Interviewer: The target is a hemerythrin-like domain-containing protein from an unclassified Cenarchaeum: MSGIDILLEDHRQIRRLGHVILQCHKQLEAGHDIPIDDMELISSIIDDFLDSIHYSREEDSYFPCVASYNTLNSDIRKLLIEHEFSRRVSRQISRHLAAWREGHDSREPVGRYMKTYWIYLNDHMDKEEKFFEEAQRQHISREEGLEMSAQFQTTKAAIQLDRILDDISYLEGCSWCKEYPKK

The starting minibinder is: QELTEEEEEILELFREFVDDDGDDDDFKEELIAILDDNGAEIVLPVIGRVFFGDDNDSFVEAFYENKIDPEELAEVLKDLLKIFFNIAPIRN

This is the structural model for those sequences.
Amino acid sequence: MSGIDILLEDHRQIRRLGHVILQCHKQLEAGHDIPIDDMELISSIIDDFLDSIHYSREEDSYFPCVASYNTLNSDIRKLLIEHEFSRRVSRQISRHLAAWREGHDSREPVGRYMKTYWIYLNDHMDKEEKFFEEAQRQHISREEGLEMSAQFQTTKAAIQLDRILDDISYLEGCSWCKEYPKK
Amino acid sequence: QELTEEEEEILELFREFVDDDGDDDDFKEELIAILDDNGAEIVLPVIGRVFFGDDNDSFVEAFYENKIDPEELAEVLKDLLKIFFNIAPIRN
């Protein structure tokens, strides 16, 4: 199992979270109520999964490895800016949820930043997957892939991911998150 | 908060982007021209204010720390503005 297989698996699970975010936005736009605890759980999964695990894997290991080849650094710089955009959108979600819990009507900004994050997440992952294909084709050796795989797979990370995946499953099961089956 | 004349021009460019009759390449070229004429130290705070309102300071710093050049900056900002205003990127 190479490090890239782990990053692509992260993307598959992140797309599950993306669907939850989209449903949250749709329900808020329709005027329905969502428990604040569930929306705050979305925000905590973004911080714990995207920022603390996935982006850290890319920023601390994958991007530096690709950067050593000096051919894709423009793409890396742009992807790093997108990570910072992600962190700031997430912070806006968290700040407006805190205000909502304290009694300020935050339905509009929470819904808006959830939609922004969902659009960003799909676009960003599509760009990264094209970047991964190019970097793997041109540069990343088998040995580098195995070393990154070992760096990504710690006992602490495995425990955190199990909790995160359980939380995503909980959210997918909430009544506000369920829709008619897709055809 | 009061906007300078330069900040108002930059914000109007962003609004024209949302209205979406312009070519993506034309928008990118206009953004590059604004960056060349005004400098990133004026343009980036306006963009941060568009994205995040009063809570924008550390996003602007990420652009400087990343050592991104003006053409790369225009490309990423074009994509982020499309995302922020809920317009899907053009895939061509």

Designer: However plausible, the structures and binding effects here are all computed, not measured.

Interviewer: The first trial edits the binder with Asp20Asn + Leu80Asn + Ile87Leu + Ala88Leu. Leu80 rests against target Phe85; the others have no lasting target contact. Any binding penalty?

Designer: None; the prediction is a bonus, making this the incumbent. The pose shifts. Asn80 hydrogen-bonds to target Glu82 and meets target Tyr120, while Leu87 settles against the target's Val89, Tyr113 and Thr116, with a backbone hydrogen bond to its Arg112. Leu88 grazes that arginine, and Asn20 stays uninvolved. Binder Phe84 and Asp54 also gain contacts. Broader nonpolar coverage probably helps, though no single edit can take credit.

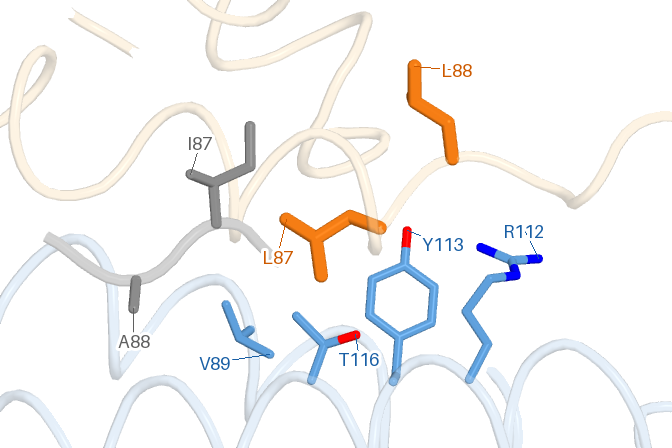
Ile87Leu and Ala88Leu near target Val89, Arg112, Tyr113 and Thr116, with the old binder overlaid on the new pose, old side chains gray, new ones orange and target residues blue. Only one of the repeated predictions is pictured each time, with dashes for its possible hydrogen bonds; the text follows the consensus of the predictions, so the two can differ.

Interviewer: Binder Val76 nestles among the target's Lys78, Ile81 and Phe85, while binder Ile90 has no steady partner. Will Val76Ala + Ile90Tyr let the binder engage more strongly?

Designer: No, less strongly in the prediction, so the incumbent stays. Ala76 only brushes target Ile81 and Phe85, and Tyr90 finds no partner. Alanine is probably too small to fill that space.

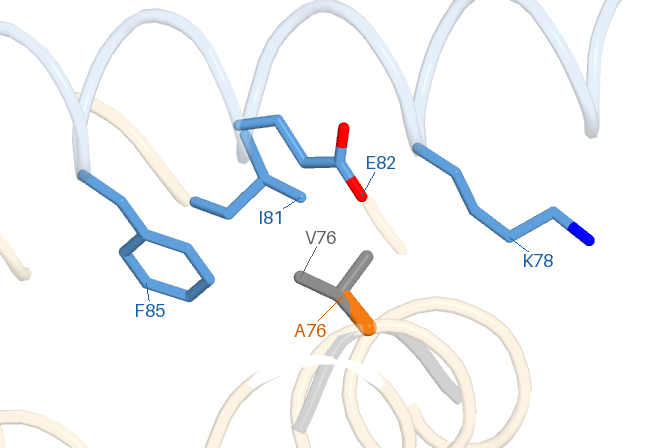
Val76Ala beside target Lys78, Ile81, Glu82 and Phe85.

Interviewer: Suppose the incumbent acquires Phe51Ala + Leu73Gln + Asn80Glu. Phe51 skims target Tyr113, Leu73 skims target Ile81 and Phe85, and Asn80 bonds to target Glu82. Which way would binding move?

Designer: Sharply downward, most likely. No reliable bound arrangement emerges, so I can only infer that Glu80 repels target Glu82, or that losing two hydrophobic side chains loosens the binder's fold.

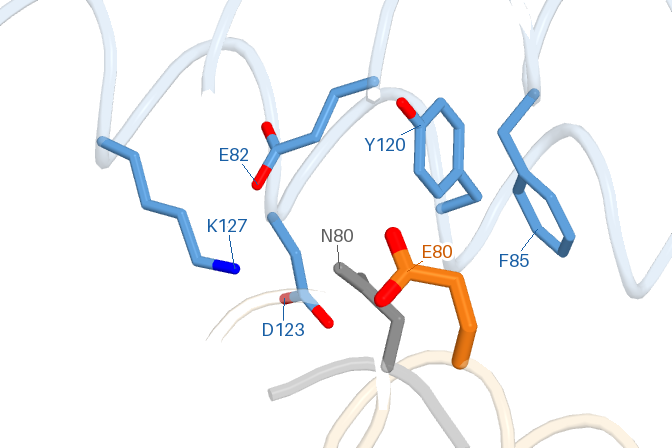
Asn80Glu with target Glu82, Phe85, Tyr120, Asp123 and Lys127.

Interviewer: Binder Phe52, in helix 3, lies against the target's Phe85, Arg88 and Val89; binder Phe51 and Leu88 make only glancing contacts. What does Phe51Tyr + Phe52His + Leu88Met do to the strength of the complex?

Designer: It greatly weakens the modelled complex, leaving the binder's placement uncertain. Histidine is smaller and more polar than phenylalanine, so it may cover that largely nonpolar patch poorly.

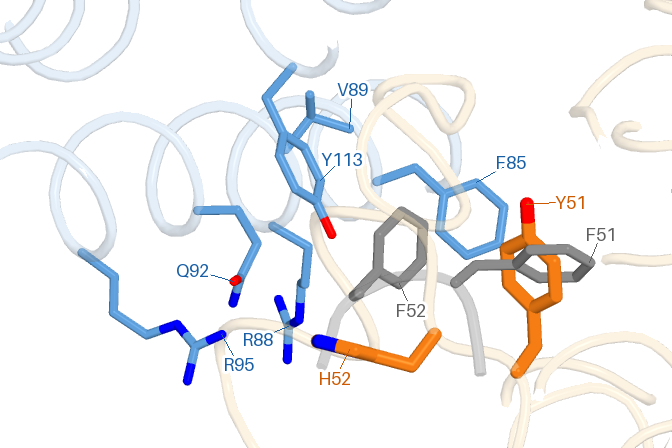
Phe52His and Phe51Tyr overlaid on the earlier pose, near target Phe85, Arg88, Val89 and Tyr113.

Interviewer: In which direction does Asp54Thr + Glu75Leu + Leu77Tyr + Leu88Gln push binding? Asp54 forms salt bridges with target Arg88 and Arg91, and Glu75 with target Lys78. Leu77 touches target Phe85, and Leu88 grazes target Arg112.

Designer: Far downward, by prediction, with no trustworthy pose. Removing both acids forfeits their charge pairing, and tyrosine may be too bulky at 77.

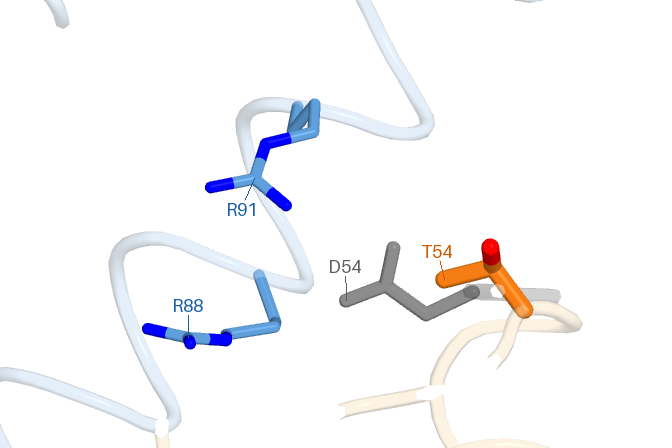
Asp54Thr overlaid on the earlier pose, beside target Arg88 and Arg91.

Interviewer: Phe52Ser + Asp54Trp + Leu77Ile + Pro89Asp changes three residues around target Phe85 and Arg88, plus a loop proline resting on target Arg112. True or false: this variant binds less tightly than the incumbent.

Designer: True, far less tightly as computed. Ser52 keeps a backbone hydrogen bond to target Gln92 but loses the ring's packing. Trp54 leans on target Phe85 and Arg88 at the cost of its salt bridges, Ile77 hardly reaches that phenylalanine, and Asp89 disengages. The new ring apparently cannot repay those losses.

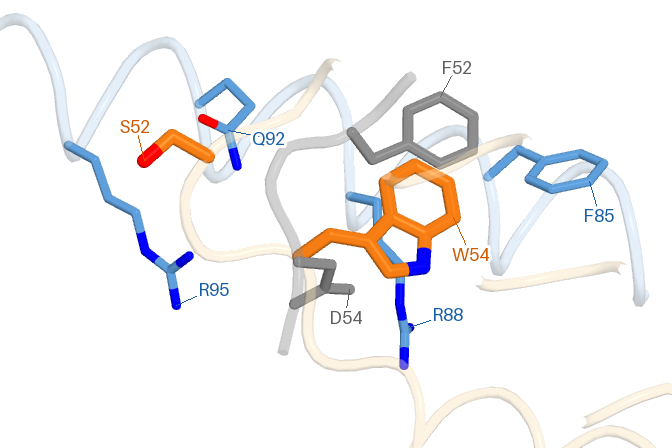
Phe52Ser and Asp54Trp near target Phe85, Arg88 and Gln92, with the old binder overlaid on the new pose.

Interviewer: Any binding penalty from Phe52Ala + Glu75Pro, which replaces the ring against target Phe85 and the acid paired with target Lys78?

Designer: Yes, a heavy predicted penalty, and no dependable placement. Alanine offers little packing surface, and proline probably distorts the binder's helix 5. Either could be responsible.

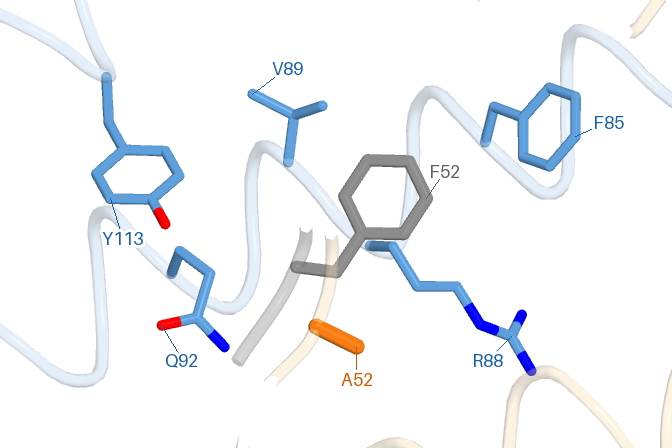
Phe52Ala overlaid on the earlier pose, near target Phe85, Arg88 and Val89.

Interviewer: Will Phe52Thr + Phe84Tyr + Asn86His + Leu87Val give stronger engagement? Besides Phe52's patch, this involves Phe84 against target Phe85 and Tyr120, Asn86 against target Thr116, and Leu87 against target Val89, Tyr113 and Thr116.

Designer: No, much weaker engagement is expected. Thr52 retains only target Arg88, Tyr84 loses target Tyr120, His86 merely brushes target Arg112, and Val87 no longer reaches target Val89 or Tyr113. The smaller side chains at 52 and 87 likely leave nonpolar surface uncovered.

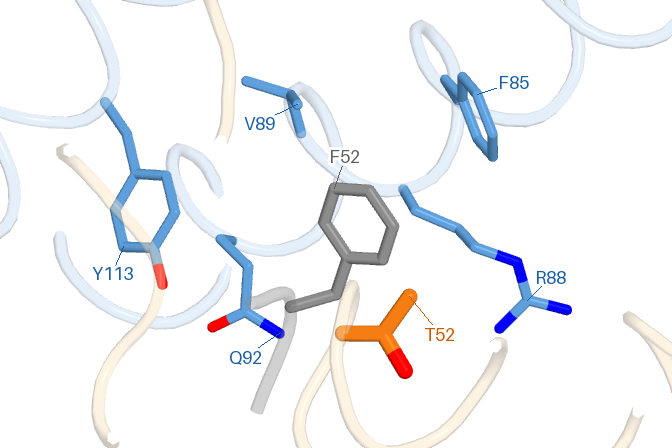
Phe52Thr with target Phe85, Arg88, Val89 and Gln92.

Interviewer: Imagine the incumbent takes Ile47Leu + Glu75Leu. Ile47, in helix 3, touches target Phe85, and Glu75 pairs with target Lys78. Where would binding move?

Designer: Downward, most likely. Leu47 loses its target contact, while Leu75 still lies along the lysine but cannot pair with its charge. Either loss could matter; this trial doesn't separate them.

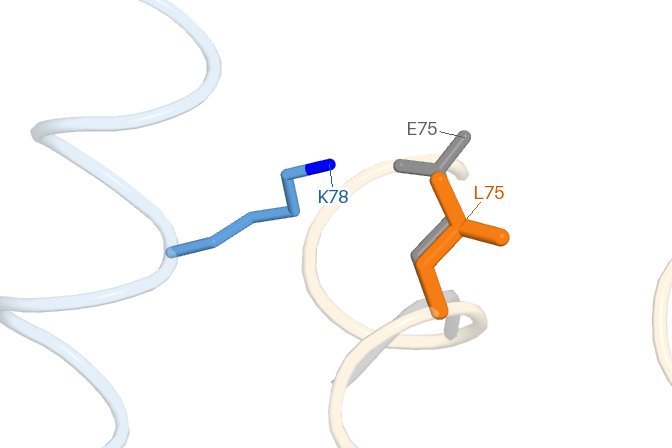
Glu75Leu beside target Lys78.

Interviewer: Binder Phe52 and Phe59 both contact target Phe85 and Arg88, binder Leu73 skims target Ile81 and Phe85, and binder Ile83 meets target Ile119 and Tyr120. What does Phe52Lys + Phe59Ile + Leu73Lys + Ile83Glu do to the complex?

Designer: It weakens it severely in the prediction, and no convincing pose remains. Three hydrophobic residues become charged, which probably makes them costly to bury, and Lys52 could repel target Arg88.

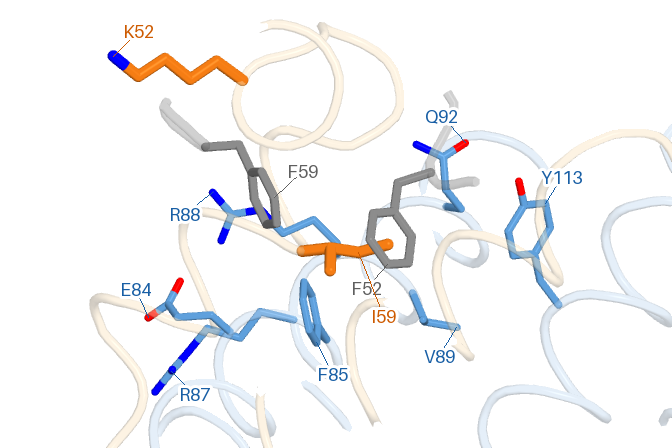
Phe52Lys and Phe59Ile overlaid on the earlier pose, near target Glu84, Phe85, Arg88 and Val89.

Interviewer: Which way does Asp54Glu + Phe59Leu push binding? Asp54 reaches from a loop to target Arg88 and Arg91, and Phe59 from helix 4 to target Phe85 and Arg88.

Designer: Upward, as modelled, and this becomes the incumbent. Glu54 keeps both salt bridges and now also lies along target Arg88, plausibly thanks to its extra methylene. Leu59 keeps the ring's partners, so aromaticity seems unnecessary there. Binder Ala62 regains contact with target Glu84. Either edit could supply the gain.

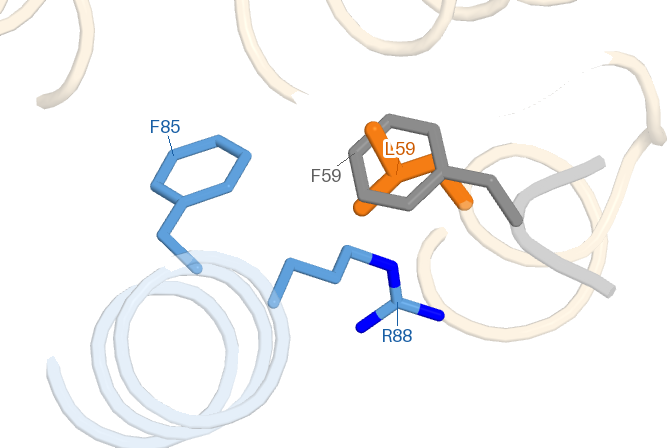
Phe59Leu beside target Phe85 and Arg88.

Interviewer: Consider Leu59Glu + Glu72Lys + Glu75Leu + Leu87Phe. Glu72 hydrogen-bonds to target Ser74 and pairs with target Arg77, Glu75 pairs with target Lys78, and the leucines cover target Phe85 and Val89. True or false: this binds less tightly than the incumbent.

Designer: True; predicted binding falls steeply, with the pose unresolved. Lys72 would face positive target residues, and Glu59 would put charge against an aromatic ring. Crowding at 87 is also possible.

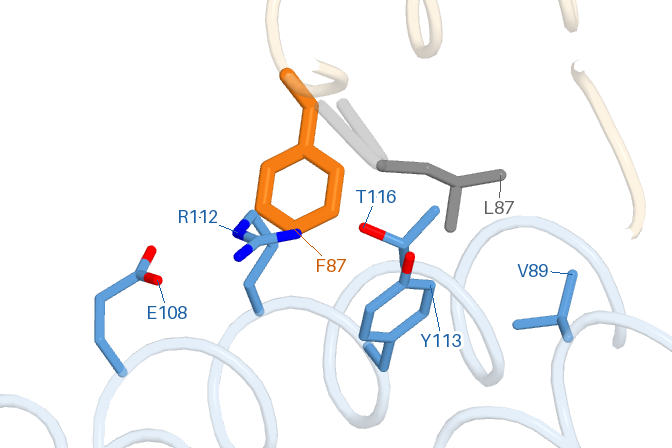
Leu87Phe overlaid on the earlier pose, near target Val89, Arg112, Tyr113 and Thr116.

Interviewer: Any penalty from Phe51Asp + Val76Tyr? Phe51 just reaches target Tyr113, while Val76 sits among target Lys78, Ile81 and Phe85.

Designer: Yes, a large computed penalty, without a credible bound structure. Tyrosine may overfill the space that alanine seemed to underfill. Phe51's faint contact explains little, though its ring might support the binder's fold.

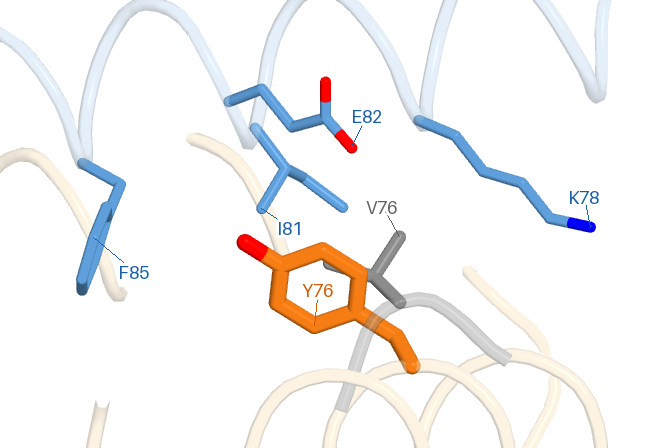
Val76Tyr with target Lys78, Ile81, Glu82 and Phe85.

Interviewer: Will Asp69Thr + Ile83Thr + Asn86Leu let the binder engage more strongly? Asp69 has no stable target contact, Ile83 meets target Ile119 and Tyr120, and Asn86 touches target Thr116, with a backbone hydrogen bond too.

Designer: Yes, more strongly by prediction, giving a new incumbent. Leu86 keeps both interactions, Thr83 retains only target Tyr120, and Thr69 stays uninvolved. Leucine may suit helix 5 better than asparagine, but the contacts don't explain the gain.

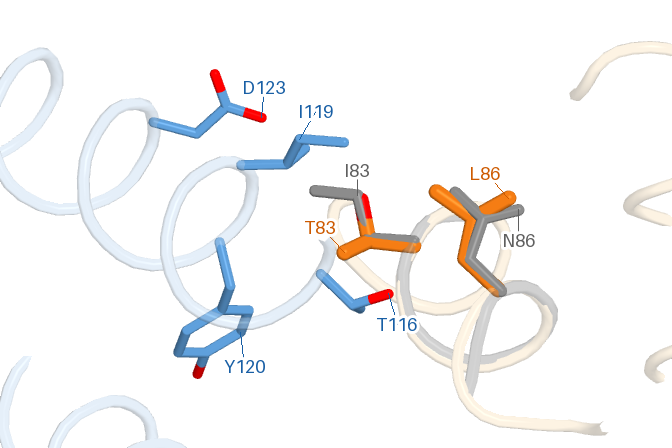
Ile83Thr and Asn86Leu near target Thr116, Ile119 and Tyr120.

Interviewer: If the incumbent acquires Ile68Val + Glu75Ser, where would binding go? Ile68 rests on target Ile81 from a loop, and Glu75 still pairs with target Lys78.

Designer: Probably nowhere; the prediction stays flat and the incumbent stands. Val68 grazes target Arg77 and Ile81, while Ser75 touches the lysine without a salt bridge. That bridge looks dispensable, hinting that Ile47Leu mattered in the earlier loss.

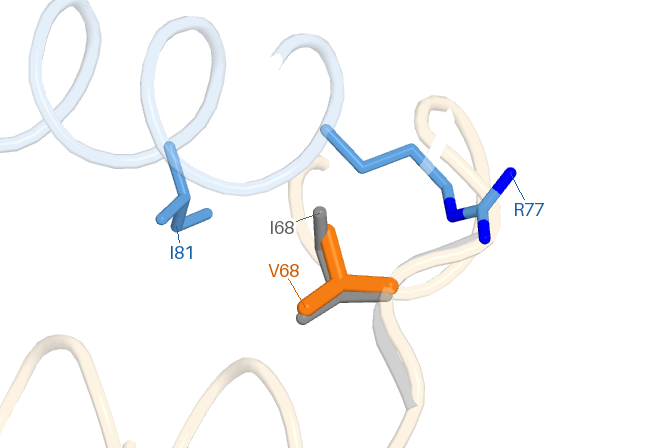
Ile68Val beside target Arg77 and Ile81.

Interviewer: Which design comes out best overall?

Designer: The one carrying Asp20Asn + Asp54Glu + Phe59Leu + Asp69Thr + Leu80Asn + Ile83Thr + Asn86Leu + Ile87Leu + Ala88Leu. It has a confidently modelled interface and far better predicted binding than the start: QELTEEEEEILELFREFVDNDGDDDDFKEELIAILDDNGAEIVLPVIGRVFFGEDNDSLVEAFYENKITPEELAEVLKDNLKTFFLLLPIRN

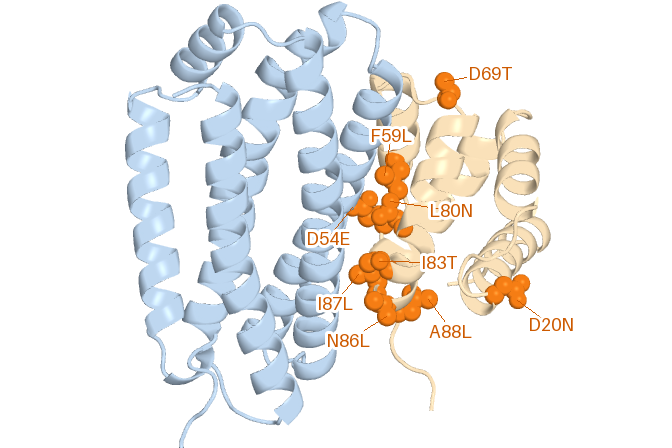
The final complex, with the target pale blue, the binder pale orange and side chains that differ from the start as orange spheres.

Interviewer: What does this target want from a binder?

Designer: The predictions favor well-fitted hydrophobic cover over the target's Ile81, Phe85, Val89, Tyr113 and Tyr120. On the binder, that means phenylalanine at 52 and 84, leucine at 59 and 87, and compact valine at 76. Every variant replacing Phe51 or Phe52 fares far worse, though always alongside other edits.

Around that core, they favor binder acids at 54, facing target Arg88 and Arg91, and at 72, facing target Arg77, plus a neutral hydrogen-bonding side chain at 80 for target Glu82. They argue against charges in the hydrophobic patch, like charges facing each other, shrinking or overfilling position 76, and proline within helix 5.